# Engineering a minibinder against a Methanobrevibacter kinase/pyrophosphorylase

A surface that mixes nonpolar side chains, acidic groups and an exposed strand sets a binder several chemical tasks at once. It must cover the hydrocarbon, accommodate the charges and replace the hydrogen bonds that the backbone would otherwise make with water. Such a site, on a kinase/pyrophosphorylase from Methanobrevibacter, was the target for an 86-residue minibinder. All structures and binding effects described here were computed, and none was measured.

Target sequence: MSNKTKVTLTLDTDLVDLAKISYPNFSGRMNELLSIDLHAETEESKLMKEIAKLHDELEIKEDKLCDIRKKRSALEGEASNIKEVLSWARNIYERKGVIGLNMLERECKKQKVSFSKIRDILEQEDVAFVNYA

Starting binder sequence: GYAAEVDVDDFDDDAILRLARRALPGRSRRQIERAVRRIRRIIRVFRREGVSRAIIQITIRPVDGHDHDGHDDDNVNVFVTATVIN

Predicted structure:
Amino acid sequence: MSNKTKVTLTLDTDLVDLAKISYPNFSGRMNELLSIDLHAETEESKLMKEIAKLHDELEIKEDKLCDIRKKRSALEGEASNIKEVLSWARNIYERKGVIGLNMLERECKKQKVSFSKIRDILEQEDVAFVNYA
Amino acid sequence: GYAAEVDVDDFDDDAILRLARRALPGRSRRQIERAVRRIRRIIRVFRREGVSRAIIQITIRPVDGHDHDGHDDDNVNVFVTATVIN
Repeated sequence: MSNKTKVTLTLDTDLVDLAKISYPNFSGRMNELLSIDLHAETEESKLMKEIAKLHDELEIKEDKLCDIRKKRSALEGEASNIKEVLSWARNIYERKGVIGLNMLERECKKQKVSFSKIRDILEQEDVAFVNYA
Repeated sequence: GYAAEVDVDDFDDDAILRLARRALPGRSRRQIERAVRRIRRIIRVFRREGVSRAIIQITIRPVDGHDHDGHDDDNVNVFVTATVIN
């Protein structure tokens, strides 16, 4: 149950005359129009806040997707470089019977692959390593 | 790890096996034989190159990643490396 309060307003005479002809209950219609306007503004504010929140969440998810794609691309590039270093190393091993550790480490750095990954793979193939330094 | 200085010219098959067994105590016969093969290959190459003295180093390193089968005897990599001394 809502209480009602009398207020005094100064309105354009032409507007008031038209409103009294148009609305059988002038006070009731004024209450209705104020309610619609005030609730619409509140609802608009709520929707604007929700939209802003969704934009923030979208931005976070887009950044995460970008990071995942960058990591996947780097892994695919490393896999290709690993194959190239292994081919190079196996060629040396077939020609010389051993692989120089300094030479292998330099090639791994050049091709941006993990030296330990390459060494582990070659070790499983019983590759002998030497250090001339 | 294990390291030993060797005379390449006097490092025969028996000495290679003894070094591998000393460096890999409690390891499988397969791991020891793999180490022996690599050492023998290094010695053959060093003799061809005229290397007279070297340090043979054997390093044991865990296999990368957690292996859930957990029952394998050889959850390690065995690295055999030789360093030339003069």

At the outset, the binder's third strand paired with the target strand running from Phe129 to Asn131. Its second helix lay across target Tyr93, Val98, Val130 and Tyr132, and presented arginines to target Glu123 and Asp126.

Each mutant was made from, and compared with, the best design so far, called the parent sequence. Below, residues numbered up to 86 belong to the binder, and those from 93 onward to the target.

## 1. Ala82→Pro

With Ala82→Pro, the binder was predicted to grip the target far less well. Ala82, in the third strand, had formed backbone hydrogen bonds with target Phe129 and Asn131, whereas the mutant had no reliable binding pose. Proline lacks an amide hydrogen and restricts the backbone, so it probably disrupted the strand pairing.

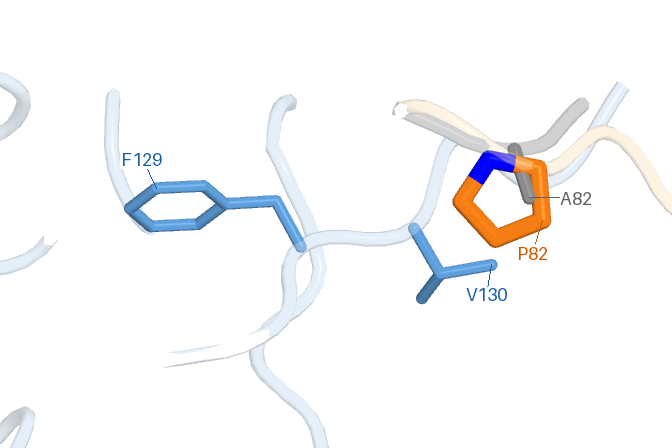
Ala82→Pro near target Phe129 and Val130, with the old side chain in gray, the new one in orange and target residues in blue. Only one of the repeated predictions is pictured each time, with dashes for its possible hydrogen bonds; the discussion ignores those that don't recur across predictions.

## 2. Arg38→Lys/Val45→Trp/Glu49→Gln/Arg61→His

The next mutant carried Arg38→Lys/Val45→Trp/Glu49→Gln/Arg61→His, and its predicted affinity fell sharply. In the second helix, Arg38 had formed a salt bridge with target Glu123, Val45 had rested on Val98, and Glu49 had hydrogen-bonded to Tyr132. Arg61, in the second strand, had no stable partner. The mutant could not be placed with confidence. Tryptophan's bulk may have been a problem, but no single mutation could be blamed.

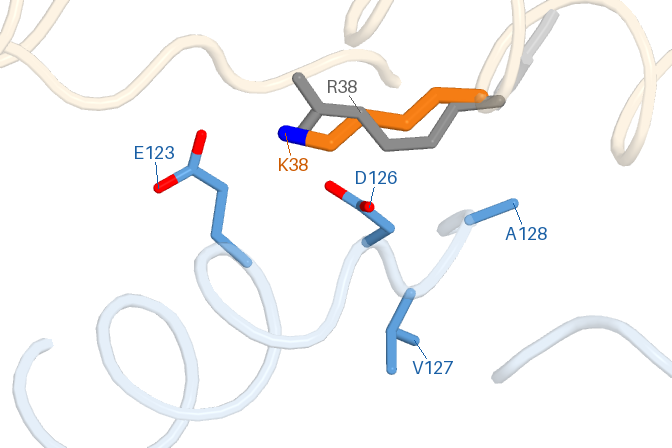
Arg38→Lys near target Glu123, Asp126, Val127 and Ala128, with the mutant superimposed on the earlier pose.

## 3. Arg41→Tyr

Introducing Arg41→Tyr brought a decline in predicted binding. From the second helix, Arg41 had lain against target Tyr93 and Gly97 while hydrogen-bonding to Tyr93 and the Asp126 backbone. The mutant's placement was uncertain. A rigid aromatic ring may fit here less easily than a flexible polar side chain.

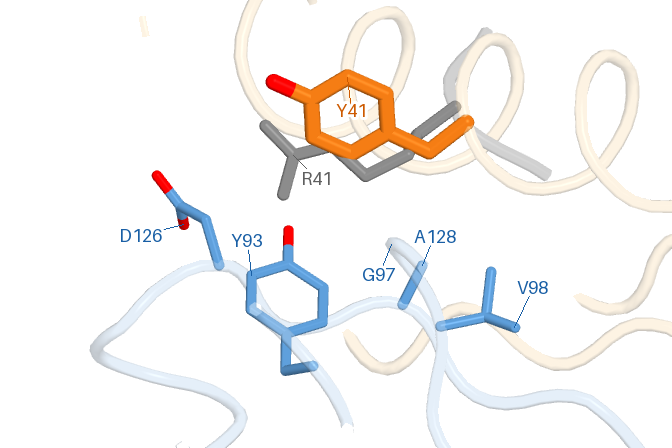
Arg41→Tyr near target Tyr93, Gly97 and Asp126.

## 4. Ala82→Tyr

The modelled interaction of the Ala82→Tyr mutant was much weaker than that of the parent sequence. No dependable pose emerged to replace alanine's pairing with target Phe129 and Asn131. Unlike proline, tyrosine retains its amide hydrogen, which suggested that side-chain size also mattered here.

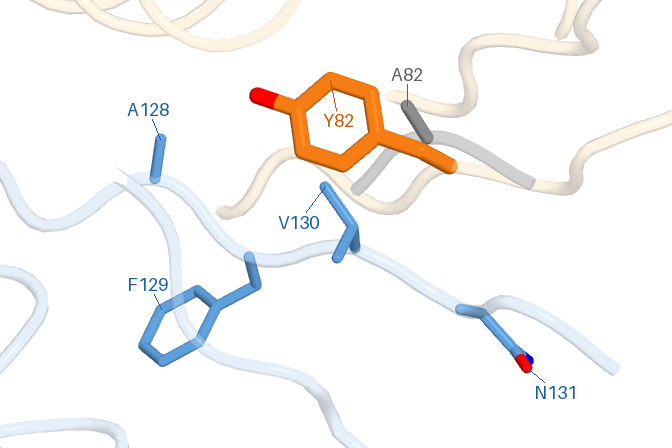
Ala82→Tyr near target Phe129, Val130 and Asn131, with the mutant superimposed on the earlier pose.

## 5. Thr81→Val

With Thr81→Val in place, the binder was predicted to outbind the parent sequence. Thr81, in the third strand, had touched target Leu101, and valine reached Phe129 and Val130 as well. Exchanging a hydroxyl for a methyl preserves the branched shape and probably suited these nonpolar neighbors. The gain came even though Arg34 lost its salt bridge to Glu123 and Val78 its backbone hydrogen bond to the same residue. This mutant became the parent sequence.

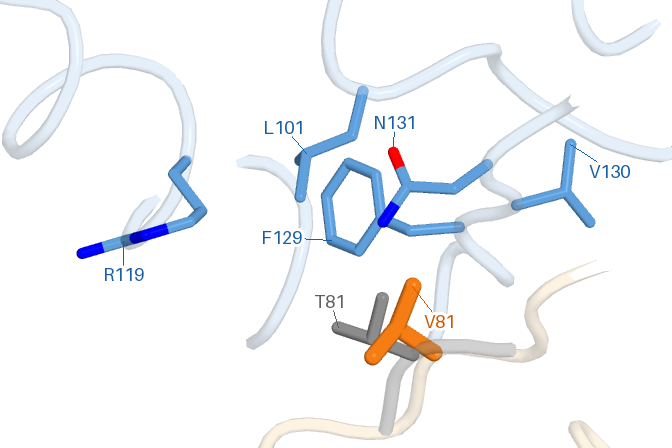
Thr81→Val near target Leu101, Phe129 and Val130.

## 6. Ile42→Met

With Ile42→Met, the binder's predicted grip weakened. Ile42, in the second helix, had covered target Ala128 and Val130, while methionine touched Ala128 and Phe129 instead. The branched side chain may have fitted Val130 more snugly. New hydrogen bonds from Arg34 and Arg48 to the target backbone did not compensate, and isoleucine stayed.

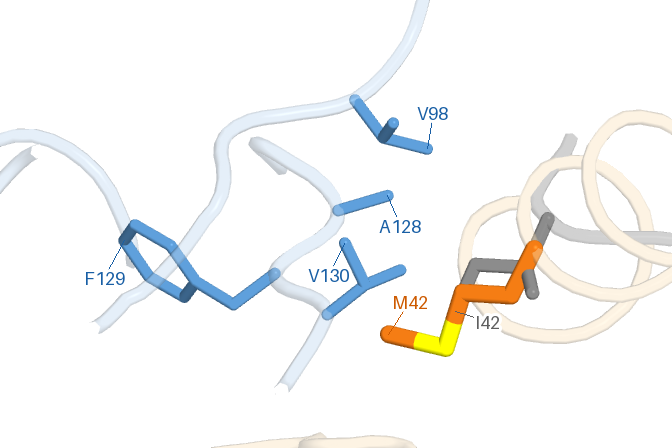
Ile42→Met near target Ala128, Phe129 and Val130.

## 7. Val84→Leu

The mutation Val84→Leu was examined next, and predicted affinity worsened. At this end of the third strand, both residues made a backbone hydrogen bond with target Asn131 and rested against Tyr132. The contacts therefore did not explain the loss.

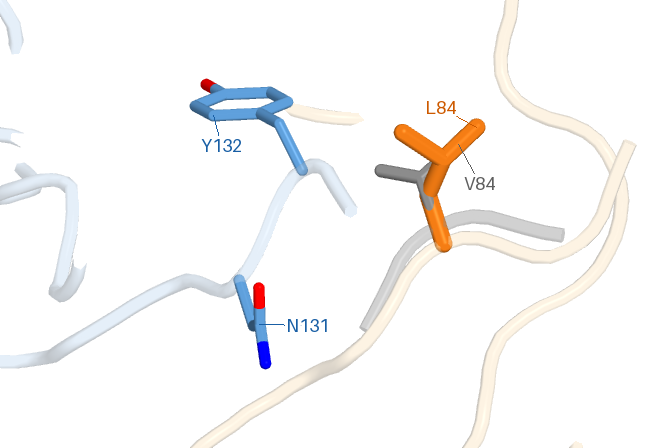
Val84→Leu near target Asn131 and Tyr132.

## 8. Ala82→Lys

Introducing Ala82→Lys produced a steep decline in computed binding. Alanine had paired with target Phe129 and Asn131, but the lysine mutant found no convincing orientation. Its failure alongside tyrosine's suggested that neither a flexible chain nor a ring had room here.

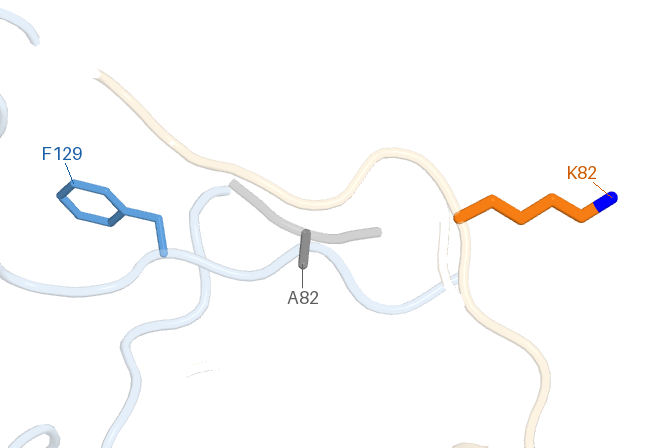
Ala82→Lys near target Phe129, with the mutant superimposed on the earlier pose.

## 9. Glu49→Met

The Glu49→Met mutant's predicted interaction lost a great deal of strength. Glu49, in the second helix, had both touched and hydrogen-bonded to target Tyr132, and without it the pose was unresolved. Methionine offers similar reach but is a poor hydrogen-bond acceptor, so the carboxylate was probably important.

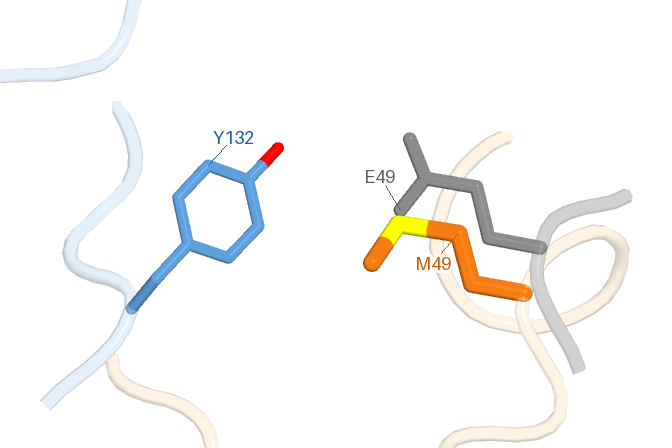
Glu49→Met near target Tyr132.

## 10. Asn77→Ile

With Asn77→Ile in place, the binder appeared to match the parent sequence in predicted affinity. In that parent, Asn77 of the third strand only grazed target Asp120, Glu123 and Gln124. Isoleucine settled against Glu123, and Arg61 gained a salt bridge with Asp120. These additions brought no clear benefit, and the mutation was not kept.

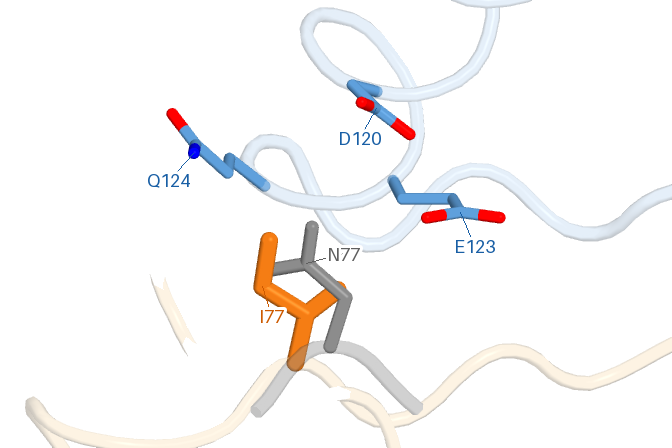
Asn77→Ile near target Asp120, Glu123 and Gln124.

## 11. Arg38→Glu

With Arg38→Glu, the modelled grip was far poorer. Arg38 had lain along target Asp126, Val127 and Ala128, whereas the mutant had no well-defined pose. A carboxylate placed near Asp126 and Glu123 would be expected to repel them.

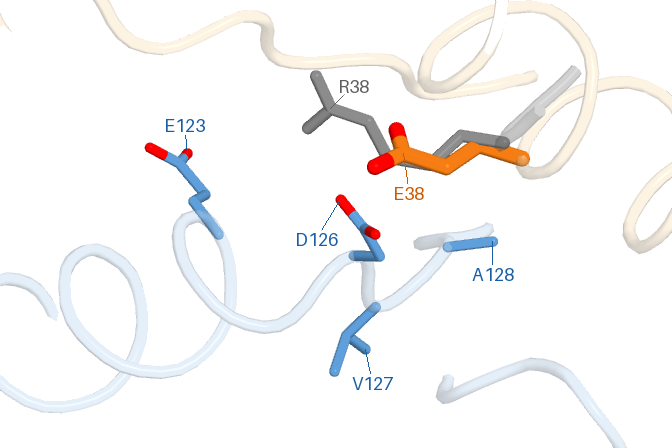
Arg38→Glu near target Glu123, Asp126, Val127 and Ala128.

## 12. Phe79→Ser

The next mutation was Phe79→Ser, and predicted affinity improved. Phe79, in the third strand, had pressed against target Leu101, Arg119, Glu123 and Phe129. Serine gave up that packing and hydrogen-bonded to Arg119 and Glu123. A small hydroxyl group, able to donate and accept hydrogen bonds, plausibly suited these opposite charges better than a ring.

Elsewhere, Arg34 and Arg48 gained hydrogen bonds to the backbones of target Gln124 and Lys96, respectively, and Arg61 formed a salt bridge with Asp120. This mutant became the parent sequence.

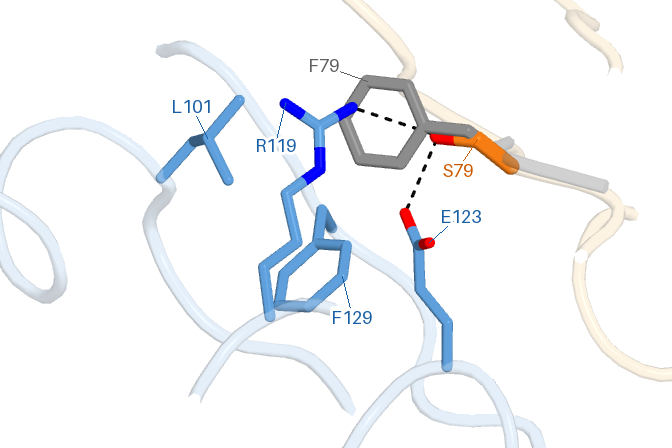
Phe79→Ser near target Leu101, Arg119, Glu123 and Phe129.

## 13. Ser52→Pro

Introducing Ser52→Pro gave no appreciable shift in predicted binding. Neither residue made lasting contact with the target from this loop, which presumably explained the tolerance. Serine was retained.

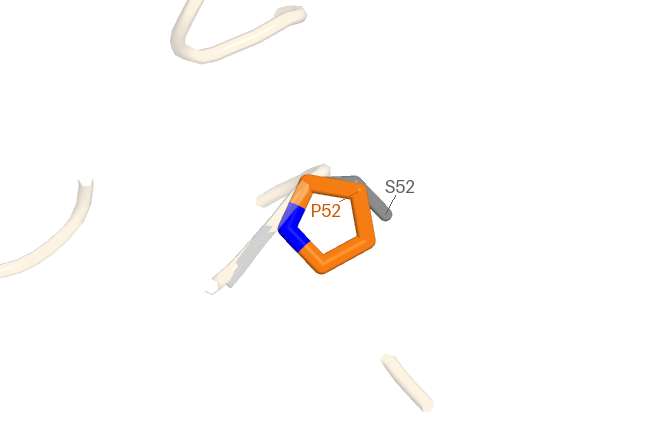
Ser52→Pro, with no target residue close enough to be drawn.

## 14. Arg34→Trp/Arg37→Asn/Val81→Ile/Ala82→Ile

The computed interaction of the Arg34→Trp/Arg37→Asn/Val81→Ile/Ala82→Ile mutant fell far below that of the parent sequence. Both helical arginines had formed salt bridges with target Asp126, Val81 had touched Leu101, and Ala82 had paired with the target strand. No trustworthy pose remained. Enlarging position 82 was a plausible cause, but its effect could not be separated from the rest.

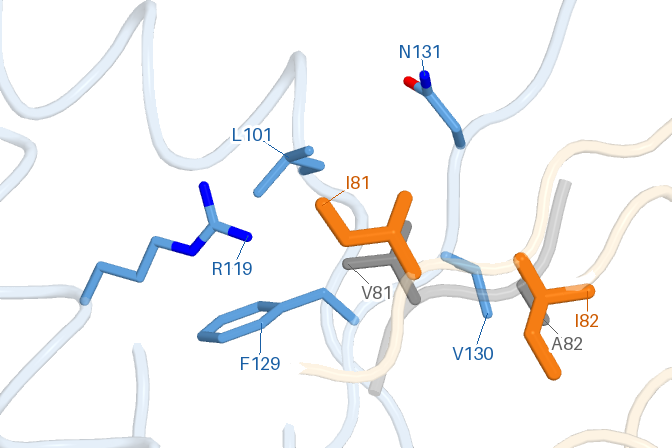
Val81→Ile/Ala82→Ile near target Leu101, Phe129, Val130 and Asn131.

## 15. Ala82→Val

With Ala82→Val in place, the binder was predicted to underperform the parent sequence by a wide margin. Valine kept the backbone hydrogen bonds to target Phe129 and Asn131. In the second helix, however, Val45 lost contact with Gly97, Arg48 lost its bond to the Lys96 backbone, and Glu49 no longer rested on Tyr132. Even modest extra bulk in the strand may have displaced the helix.

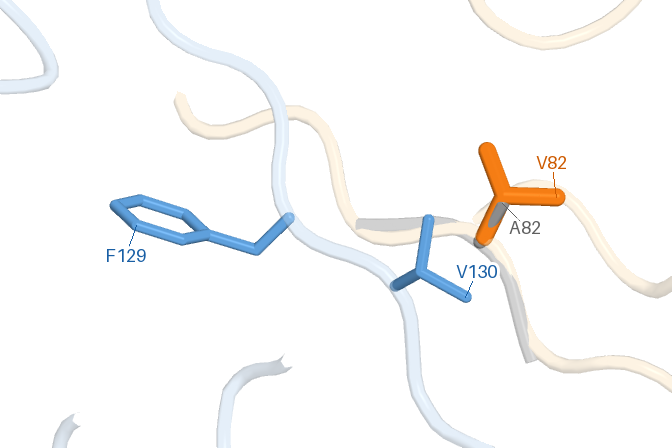
Ala82→Val near target Phe129 and Val130.

## 16. Arg37→Leu/Arg41→Asn/Val63→Ser/Val84→Ala

With Arg37→Leu/Arg41→Asn/Val63→Ser/Val84→Ala, the predicted grip was about the same. Leu37 gave up the salt bridge to target Asp126. Asn41 preserved the hydrogen bond to Tyr93 but not arginine's packing, while Ser63, in a loop, turned a glancing contact with Gln124 into a hydrogen bond. Ala84 added a backbone hydrogen bond to Ala133, and Phe46 reached Tyr132. Gains and losses may have cancelled, and the parent sequence stayed unchanged.

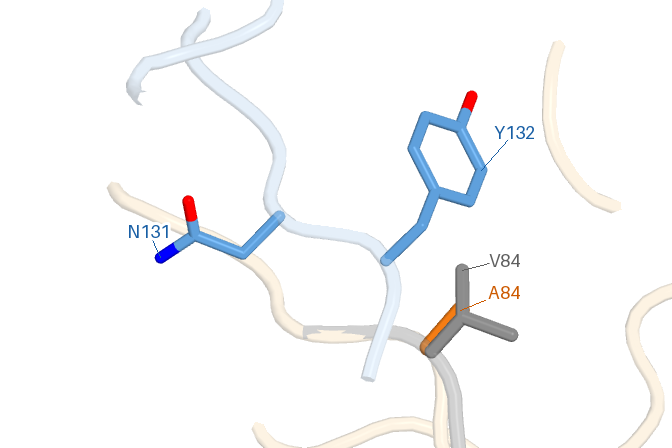
Val84→Ala near target Asn131 and Tyr132.

## 17. Asp7→Asn/Arg38→Met/Asn77→Ile/Val84→Ala

The next mutant combined Asp7→Asn/Arg38→Met/Asn77→Ile/Val84→Ala, and predicted affinity rose. Position 7, in the first strand, remained off the interface. Met38 kept arginine's packing against target Asp126 and Ala128, though not Val127, so a positive charge there seemed dispensable. Ile77 traded a hydrogen bond to Gln124 for packing against Glu123 and Gln124. Ala84 preserved valine's contacts, and Phe46 again reached Tyr132, perhaps because alanine left room.

Ser79 also settled against Glu123, while Arg34 lost its bond to the Gln124 backbone, Arg37 its salt bridge to Asp126, and Arg41 its hydrogen bond to Tyr93. No one mutation could be credited, especially as Ile77 alone had been neutral in an earlier parent. All four were carried forward.

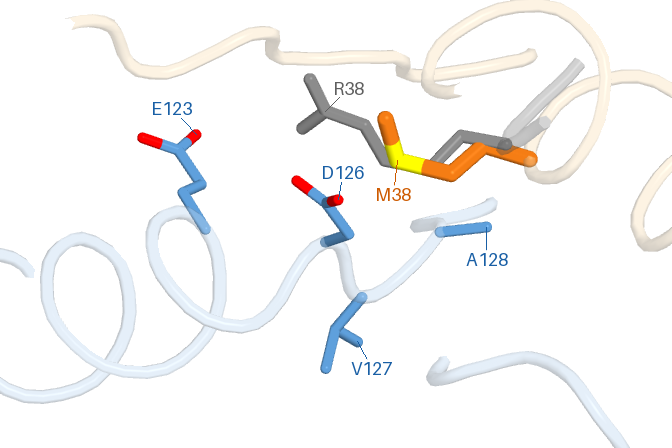
Arg38→Met near target Glu123, Asp126, Val127 and Ala128.

## 18. Ser79→Asp

Introducing Ser79→Asp caused a large decline in predicted binding. Aspartate formed a salt bridge with target Arg119, but placed a negative charge beside Glu123, to which serine had hydrogen-bonded. Binder Asp64 also approached target Asp120. Repulsion probably outweighed both the new salt bridge and Arg41's restored hydrogen bond to Tyr93.

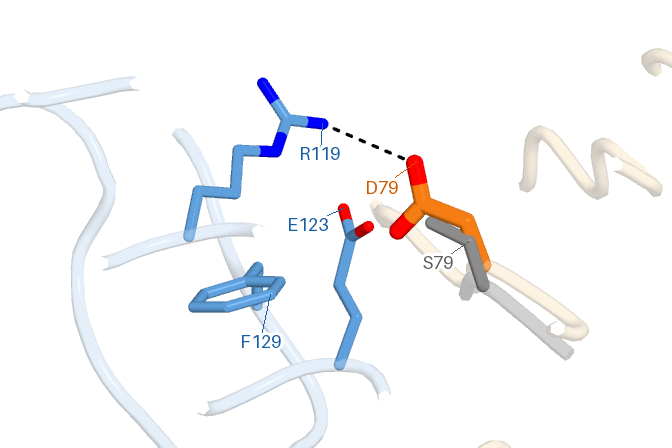
Ser79→Asp near target Arg119, Glu123 and Phe129.

## 19. Ser79→Tyr

The Ser79→Tyr mutant's modelled interaction was far weaker than that of the parent sequence. Tyrosine touched target Glu123 but lost serine's hydrogen bond to it, and Arg41's renewed bond to Tyr93 did not offset the change. Taken with phenylalanine and aspartate, this suggested a preference for a small, neutral, polar residue.

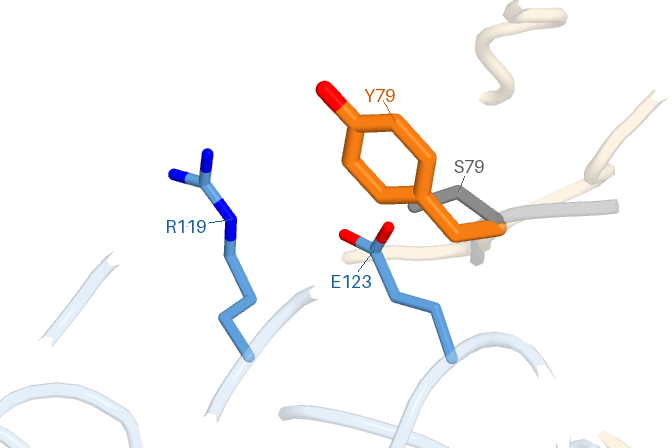
Ser79→Tyr near target Arg119 and Glu123.

## The resulting design

The best design overall was mutant 17, which differed from the start by Asp7→Asn/Arg38→Met/Asn77→Ile/Phe79→Ser/Thr81→Val/Val84→Ala. It was predicted to bind far better than the starting binder, and its interface was modelled with confidence.

Final binder sequence: GYAAEVNVDDFDDDAILRLARRALPGRSRRQIERAVRMIRRIIRVFRREGVSRAIIQITIRPVDGHDHDGHDDDNVIVSVVATAIN

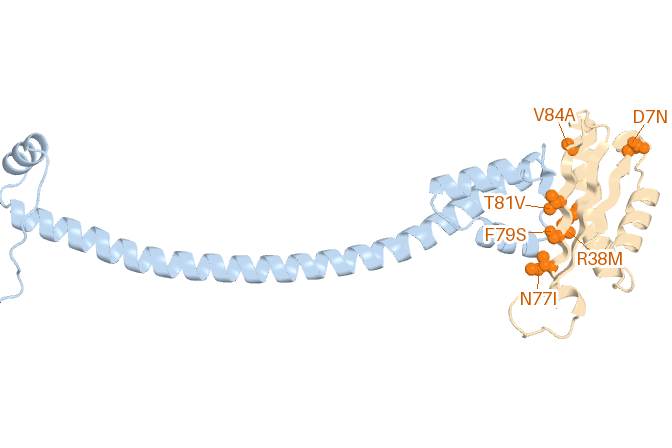
The whole final complex, with the target in pale blue, the binder in pale orange and side chains that differ from the start as orange spheres.

## What the target asks of a binder

The predictions favored a paired strand at the core of the interface, with the backbones of binder residues 80, 82 and 84 bonding to target Phe129 and Asn131. Position 82 favored alanine over every replacement tried. Position 81 favored nonpolar valine against Leu101 and Phe129, and position 79 favored serine beside Arg119 and Glu123. Position 84 accepted valine or alanine, but fared worse with leucine.

Along the helix, the predictions favored branched Ile42 over Ala128 and Val130, and the carboxylate of Glu49 at Tyr132. Val45 and Phe46 supplied further nonpolar contact, although neither was tested alone. Position 38 accepted arginine or methionine, and position 41 accepted arginine or, in one combination, asparagine. In the final model, Arg34 paired with target Asp126, and Arg61 with Asp120 and Glu123.

The changes to avoid, by these predictions, were proline or added bulk at 82, aromatic rings at 41 or 79, methionine at 42 or 49, and negative charge at 38 or 79, where the binder faced the target's own acidic residues.